The target is alpha-tocopherol transfer protein-like isoform X3 from Diabrotica.

Target sequence: MILPYNFTADEVISVGRTSRTNVEAVKSSLKICNESYVPKELPDELIVEFLLACENDVEFAKTTISVHYRLKKEEPLLFDNYSGINPEIKELFDIWSISTLPTRTKENYSIHYFRLESSDLKKFNSITVLRSALMVVDITLNNNPPDGFIVIVDLNLAGLRHLTKLKYDLIKKFFCFIQEALPMRLKAIHVLNNNFIVTQFFNLIKTFVKNEVFERVSIR

Starting nanobody, numbered sequentially along its chain: QVQLQESGGGLEQAGDSLRLSCAASGLPLSRYDMGWFRQAPGKEREFVAYIFQGSGATYYTNSVKGRFTISRDNAKNTVYLQMNSLKPEDTAVYYCARSKDARRARLPSGYDYWGQGTQVTVSS

The two are predicted to dock like this:
């Protein structure tokens, strides 16, 4: 089941954040796109979100849409749509908390808080953690789009054994999606209550995360 | 200590092909999006092509689509521009550049390091 949008494309256009001209240009490109995994039509609201994420550069938005659907096709275990909470994600929430702050920044950035609440490895699933972040993105995209988002994460309870359970190739694809395919703009990642293991994790991902994104990571 | 060095430019005839190389030292290109620009005499630098670091997706100015291909070889720390079906209007100094802001891929202000350029001249 796809959640309905809590805003309209016209609301965003009427306040000057994008234009009908830009939306129609993207729609036209979708109809003639030869890549089978790219839908021929998208909701106007989603097109608006891609345009805002791409600062109204229509050609960049077209490329971003293409990458978005290519990655979703390539890795359905990570990016596939689903209709609700499954048993794996329910079990994860015993040890992993997610909060979206009720108030956005004055720049209109949404703020999302994640915390590892327990060191219990039996409930830890790295794929499900990544999927939970993508759920937060989907929920945020159903509302009047922010101009960007900020992540606050506390992994203080992560240990060496959590590192050994990571699915490195999927983490790489996740960061590729966040960097290049997301219809929202990441503004910052704040890592709170750091420990040596969390530092080692970020050192490992540095090798495949592009520098412009890694520069937005702050570790405390 | 970061340096980008273009090579492979020269004099070609219309319809010919040419491959430009951009070798990097002092940085691993694998962590960056990269772009190519060109500048004809008396004109501003204009965007030619862009390659994303992660997905490898590419993005071109309209006048070169279907003729030019940007690619990268991370093992050689090198970015390429394959230029096919050359036209006299392709005559310019070609620059490779390291992106700092993918949202400004088409603007020189989106880049923080530039090569010295290589001349491509296409005669009729």
């Amino acid at each position: 089941m796809i959640l309905p949008y809590n805003f309209t494309a016209d609301e965003v256009i009427s306040v000057g954040r994008t234009s009908r001209t830009n939306v129609e240009a993207v729609k036209s490109s979708l109809k003639i796109c030869n890549e089978s995994y790219v839908p021929k039509e998208l909701p106007d609201e989603l097109i608006v979100e891609f345009l805002l994420a791409c600062e109204n550069d229509v050609e960049f938005a077209k490329t971003t849409i293409s990458v978005h659907y290519r990655l979703k096709k390539e890795e359905p275990l990570l990016f596939d749509n689903y209709s609700g909470i499954n048993p794996e994600i329910k079990e994860l929430f015993d040890i992993w908390s997610i909060s979206t702050l009720p108030t956005r920044t004055k720049e209109n950035y949404s703020i999302h808080y994640f915390r590892l609440e327990s060191s219990d490895l039996k409930k830890f699933n790295s794929i499900t953690v990544l999927r939970s972040a993508l759920m937060v993105v989907d929920i945020t995209l159903n509302n009047n789009p922010p101009d960007g988002f900020i992540v606050i994460v506390d992994l203080n309870l992560a240990g060496l054994r959590h590192l050994t359970k990571l699915k490195y190739d999927l983490i790489k694809k996740f960061f590729c999606f966040i960097q290049e395919a997301l219809p929202m703009r990441l503004k910052a990642i704040h890592v709170l209550n750091n420990n040596f293991i969390v530092t080692q994790f970020f050192n490992l991902i540095k090798t495949f995360v592009k520098n412009e994104v890694f520069e937005r990571v702050s570790i405390r | 200590q970061v340096q980008l060095q273009e090579s492979g430019g020269g004099l070609e005839q219309a319809g010919d092909s040419l491959r430009l190389s951009c070798a990097a030292s002092g940085l691993p290109l694998s962590r960056y999006d990269m772009g190519w620009f060109r500048q004809a005499p008396g004109k501003e630098r204009e965007f030619v092509a862009y390659i994303f670091q992660g997905s490898g997706a590419t993005y071109y100015t309209n006048s070169v689509k279907g003729r030019f291909t940007i690619s990268r070889d991370n093992a050689k720390n090198t970015v390429y521009l394959q230029m096919n079906s050359l036209k006299p209007e392709d005559t310019a100094v070609y620059y490779c550049a390291r992106s700092k802001d993918a949202r400004r891929a088409r603007l020189p202000s989106g880049y923080d390091y530039w090569g010295q350029g290589t001349q491509v001249t296409v005669s009729s």

Every structure and binding outcome here is a computational prediction, and none is an experimental measurement.

Q: The first trial pairs Q53N in the binder's CDR2 with D101Q in CDR3. What happens?

A: Predicted binding is much weaker. Gln53 hydrogen-bonds to the target's Gln179 and Phe208 backbone, while the shorter Asn53 makes neither bond, probably for lack of reach. Gln101 removes a negative charge near target Glu212, but any relief is insufficient. The starting design remains the incumbent, the best so far.

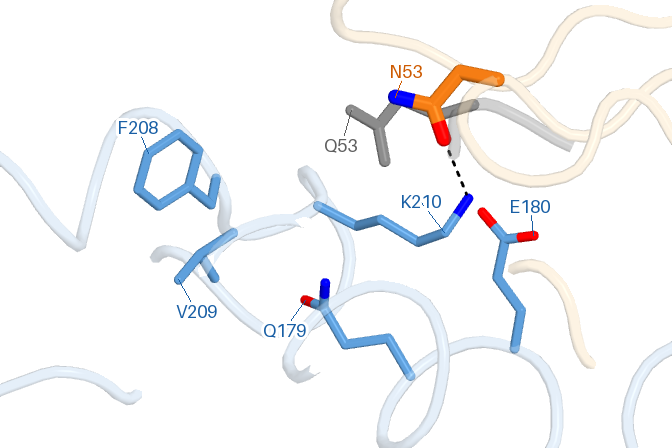
Q53N, with the old side chain gray and the new one orange, beside target Gln179, Phe208 and Lys210 in blue. Throughout, dashed lines are the polar contacts of just the one model drawn; the text goes by what most predictions agree on, which may be fewer bonds.

Q: What about one substitution in each CDR: R31H, Y59L and A102Y?

A: The result is a large predicted loss. His31 rests against target Thr207, giving up Arg31's hydrogen bonds to target Lys206 and Asn211. Tyr102 bonds to the target's Gln179 backbone but loses Ala102's bond to target Glu212, while Leu59 keeps target Phe60 and adds Thr63. No single substitution can be blamed, and none is kept.

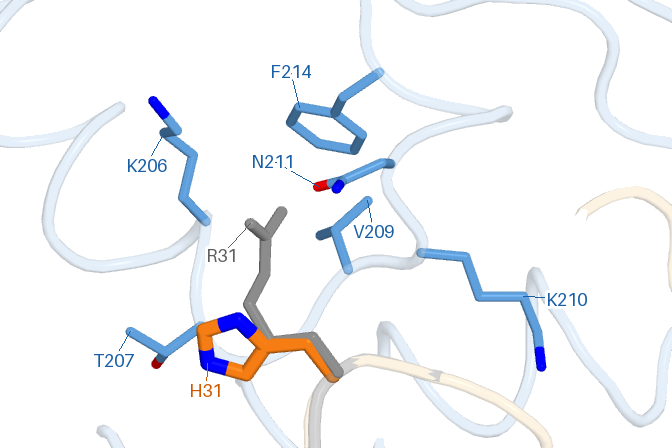
R31H beside target Lys206, Thr207 and Asn211.

Q: Suppose two arginines are replaced, through R31N in CDR1 and R104L in CDR3?

A: This is predicted to diminish binding. Asn31 keeps bonds to the backbones of target Lys206 and Asn211 but lacks arginine's packing. Leu104 cannot form Arg104's salt bridge with target Glu55 and finds no lasting partner. Either loss could matter, and the incumbent stands.

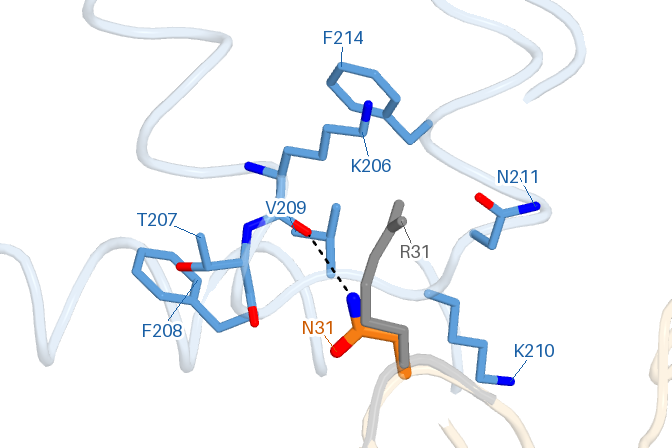
R31N with the target stretch from Lys206 to Asn211.

Q: How does the design fare with Y32D in CDR1 and S55Y in CDR2?

A: The pair is predicted to be strongly deleterious. In the incumbent, Tyr32 lies against target Asn211, and Ser55 hydrogen-bonds to target Arg70 and Glu180. The variant cannot be placed reliably on the target, so crowding by the much larger Tyr55 is only a possibility.

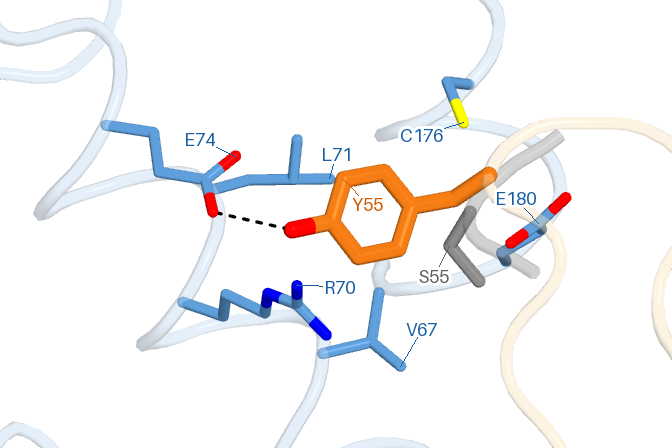
S55Y among target Val67, Arg70 and Glu180.

Q: And if G54D in CDR2 accompanies R104L?

A: Predicted binding is far weaker, with no dependable model of the complex. Gly54's backbone bonds to target Glu180, so an aspartate here could bring two negative charges together. Arg104's salt bridge is sacrificed too, and the two effects cannot be separated.

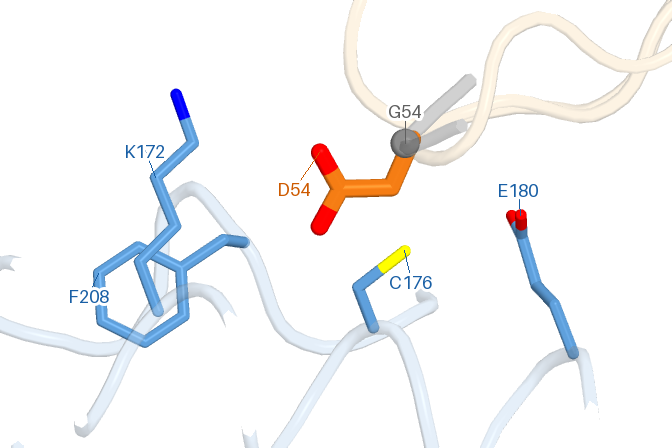
G54D near target Cys176, Glu180 and Phe208.

Q: What follows from R31Q in CDR1 with A57W in CDR2?

A: A large predicted loss follows. Ala57 only grazes target Thr63, Val67 and Arg70, and tryptophan may be too big for that space. Glutamine might also miss some of Arg31's contacts, but the variant's placement is too uncertain to tell.

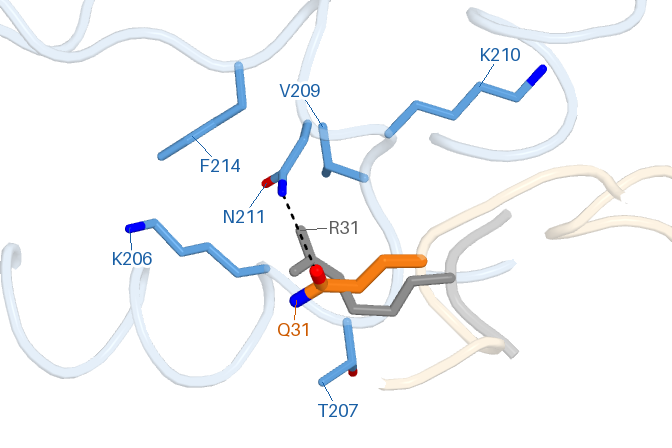
R31Q alongside target Lys206, Val209 and Asn211.

Q: D33N in CDR1 and D101Y in CDR3 each remove a negative charge. With what effect?

A: They are predicted to diminish binding sharply. Both aspartates sit near target glutamates, but Asp33 also forms a salt bridge with target Lys210, which asparagine cannot. That loss or tyrosine's bulk may outweigh the reduced repulsion, though no trustworthy bound structure emerges to show it.

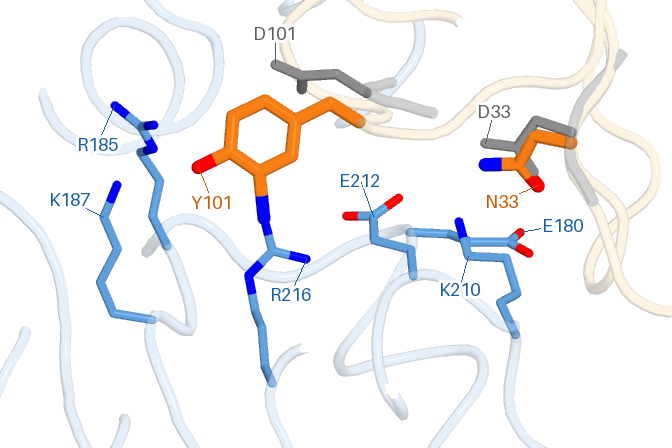
D33N and D101Y with target Glu180, Lys210 and Glu212.

Q: Within CDR3, what do R104Y and R106K do?

A: They bring a large predicted loss and leave the binding geometry unresolved. The incumbent's Arg104 and Arg106 form salt bridges with target Glu55 and Asp57, respectively. Tyrosine removes one charge, and lysine, although positive, may not reproduce arginine's spread of hydrogen bonds. The starting design is still the incumbent.

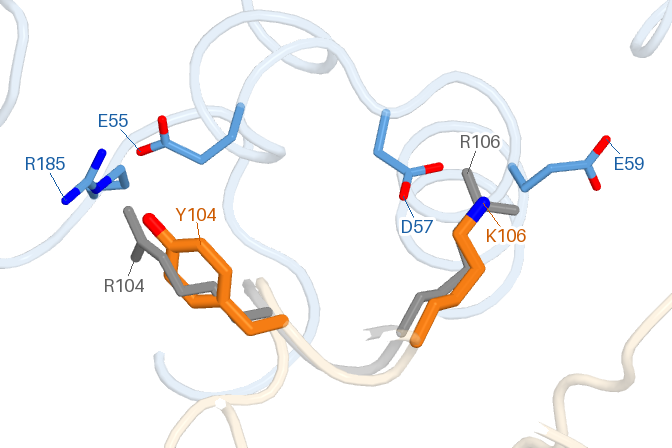
R104Y and R106K near target Glu55, Asp57 and Glu59.

Q: Now take Q53M and G54L in CDR2, plus A105P in CDR3. Which way does the prediction move?

A: Together they are predicted to boost binding. Met53 trades glutamine's hydrogen bonds for packing against target Phe208 and a backbone bond to target Glu180. Leu54 keeps its own backbone bond to that glutamate and nestles against target Cys176 and Phe208. Pro105 meets target Phe60, where alanine has no stable contact. Added nonpolar packing plausibly explains the gain, and all three enter the new incumbent.

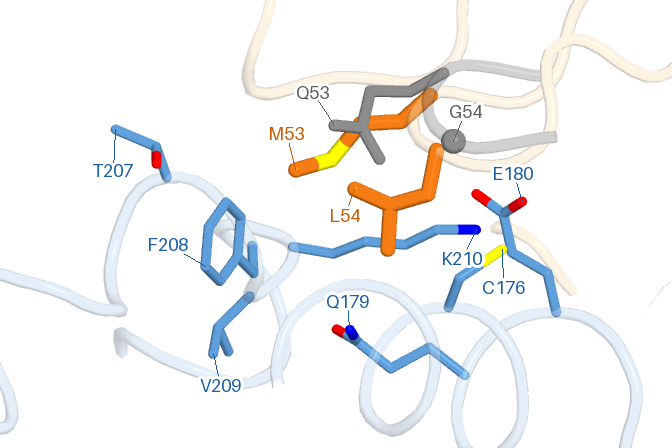
Q53M and G54L beside target Cys176, Glu180, Phe208 and Lys210.

Q: On that design, what comes of two serines, L54S and A102S?

A: Predicted binding is stronger again. Ser54 packs less than leucine but retains contact with target Cys176 and the backbone bond to target Glu180. In CDR3, Ser102 adds hydroxyl bonds to target Arg185 and Glu212, which alanine cannot offer. These may drive the gain, although neither substitution is tested alone. Both are carried forward.

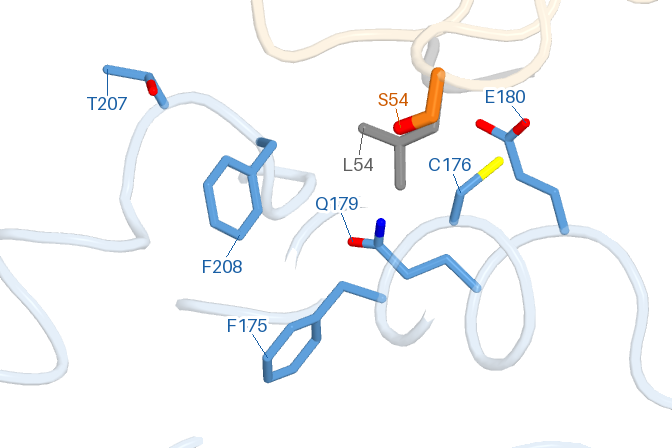
L54S with target Cys176, Glu180 and Phe208.

Q: Where do P28T in CDR1 and K100S in CDR3 lead?

A: They are predicted to be neutral. Neither proline nor threonine at binder position 28 holds a target contact, and both lysine and serine at 100 merely brush target Glu212. Such peripheral positions seem to offer little leverage, and the incumbent is unchanged.

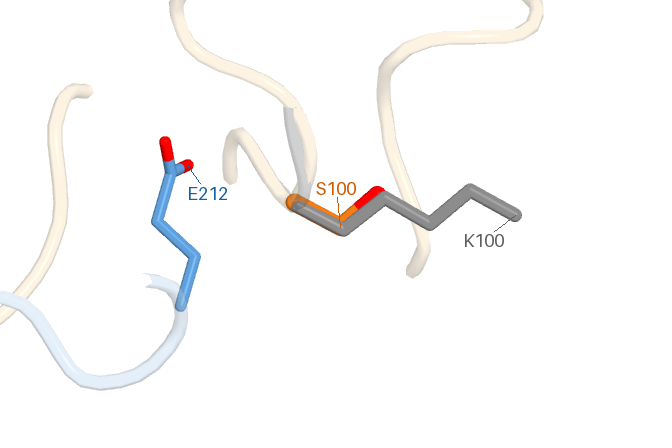
K100S next to target Glu212.

Q: What should we expect from R31Y in CDR1 and Y59F in CDR2?

A: Predicted binding stays about the same. Tyr31 loses arginine's bonds to the backbones of target Lys206 and Val209, but leans on target Thr207 and keeps the backbone bond with target Asn211. Phe59, lacking a hydroxyl, drops a bond to target Asp57 while staying against target Phe60. The lost bonds appear dispensable or compensated. Neither substitution is adopted.

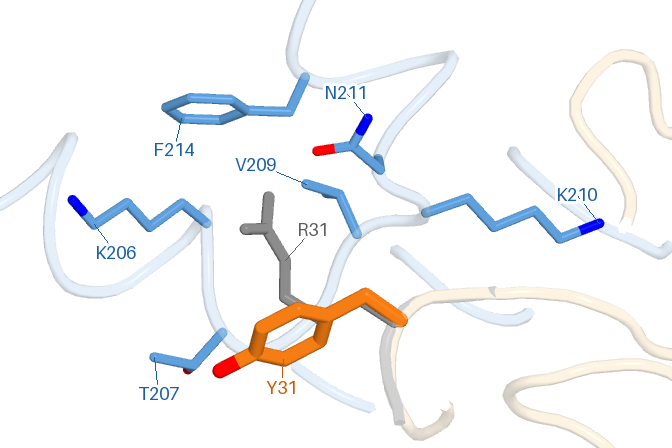
R31Y near target Lys206, Thr207, Val209 and Asn211.

Q: How about S55T in CDR2, with S99E and R106N in CDR3?

A: This trial gives a large predicted loss. Thr55 preserves serine's hydrogen bonds and adds packing on target Val67 and Leu71. However, Asn106 reduces the salt bridge with target Asp57 to a hydrogen bond, Glu99 finds no steady partner, and binder Ser102 loses both bonds to target Glu212. Making CDR3 more negative beside these acidic residues may unsettle the loop.

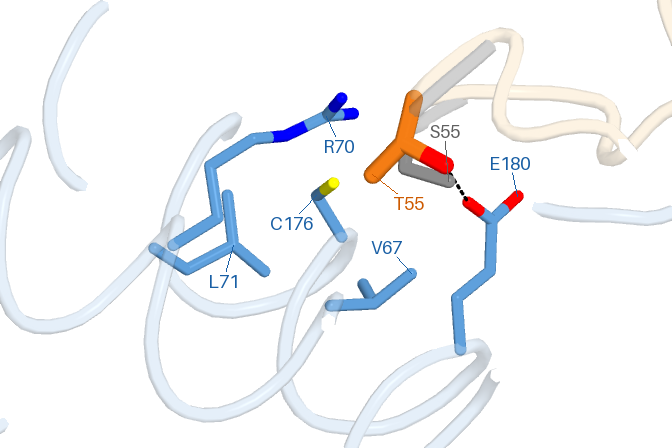
S55T among target Val67, Arg70, Leu71 and Glu180.

Q: Y59L and K100S have each appeared in other company. What do they do together?

A: The combination is predicted to be beneficial. Leu59 gives up tyrosine's contacts with target Asp57 and Glu59 and fits against target Phe60 and Thr63, while binder Ser55 gains packing on target Val67. Ser100 still only skims target Glu212. Since K100S belongs to an earlier neutral pair, leucine's fit is the likelier cause, though it is not isolated and does not rescue the second trial. Both join the incumbent.

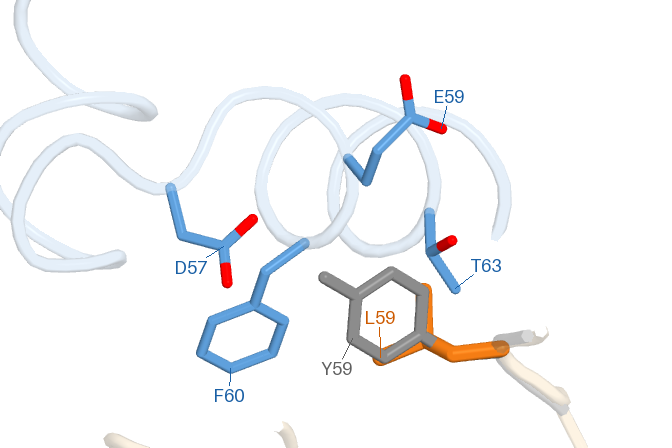
Y59L beside target Asp57, Glu59, Phe60 and Thr63.

Q: What is the effect of Y32L and D33N in CDR1 with S102E in CDR3?

A: Predicted binding is weaker. Leu32 loses tyrosine's hydrogen bond and packing with target Asn211, and Asn33 loses the salt bridge to target Lys210. Glu102 pairs with that lysine instead but abandons serine's bonds to target Glu212. The replacement bridge apparently cannot cover these losses, so the incumbent stays.

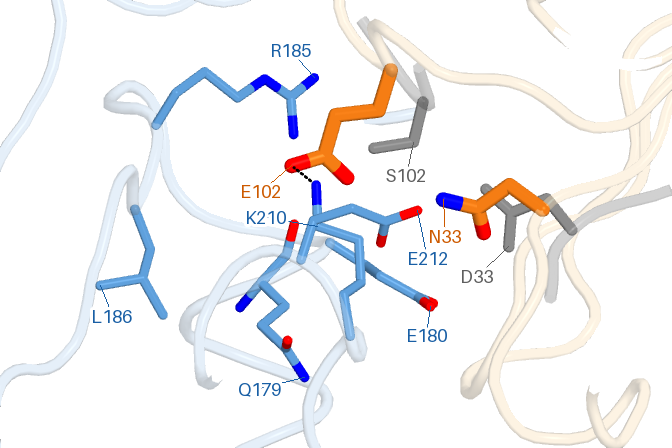
S102E and D33N with target Glu180, Lys210 and Glu212.

The best design overall carries Q53M, G54S, Y59L, K100S, A102S and A105P. Its interface is modelled with confidence, and its predicted binding is much stronger than the starting nanobody's.

Final sequence: QVQLQESGGGLEQAGDSLRLSCAASGLPLSRYDMGWFRQAPGKEREFVAYIFMSSGATLYTNSVKGRFTISRDNAKNTVYLQMNSLKPEDTAVYYCARSSDSRRPRLPSGYDYWGQGTQVTVSS

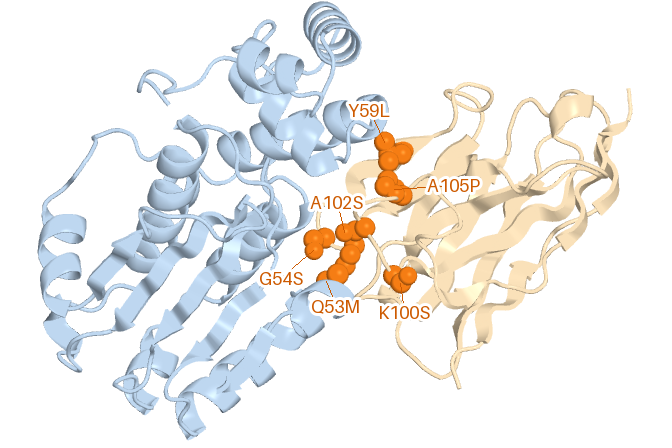
The final complex, with the target pale blue, the binder pale orange and side chains that differ from the start as orange spheres.

What, then, does this target want? The predictions favor nonpolar side chains against its two interface phenylalanines: binder Phe52, Leu59 and Pro105 on target Phe60, and binder Met53 on target Phe208. Around these they favor small polar residues, with binder Ser54 and Ser55 bonding to target Glu180, and Ser102 to target Glu212. They also favor keeping charges paired: binder Asp33 with target Lys210, framework Lys65 with target Glu59, and CDR3's Arg103, Arg104 and Arg106 with target Glu55 and Asp57. Binder Arg31 and Tyr32 hold target Asn211, although tyrosine appears tolerated at 31.

The cautions are less certain, because every substitution comes in a group. The predictions disfavor designs that remove the salt bridges at binder positions 33, 104 or 106, replace Tyr32, shorten 53 to asparagine, put acids at 54, 99 or 102, or add bulky aromatics at 55, 57, 101 or 102.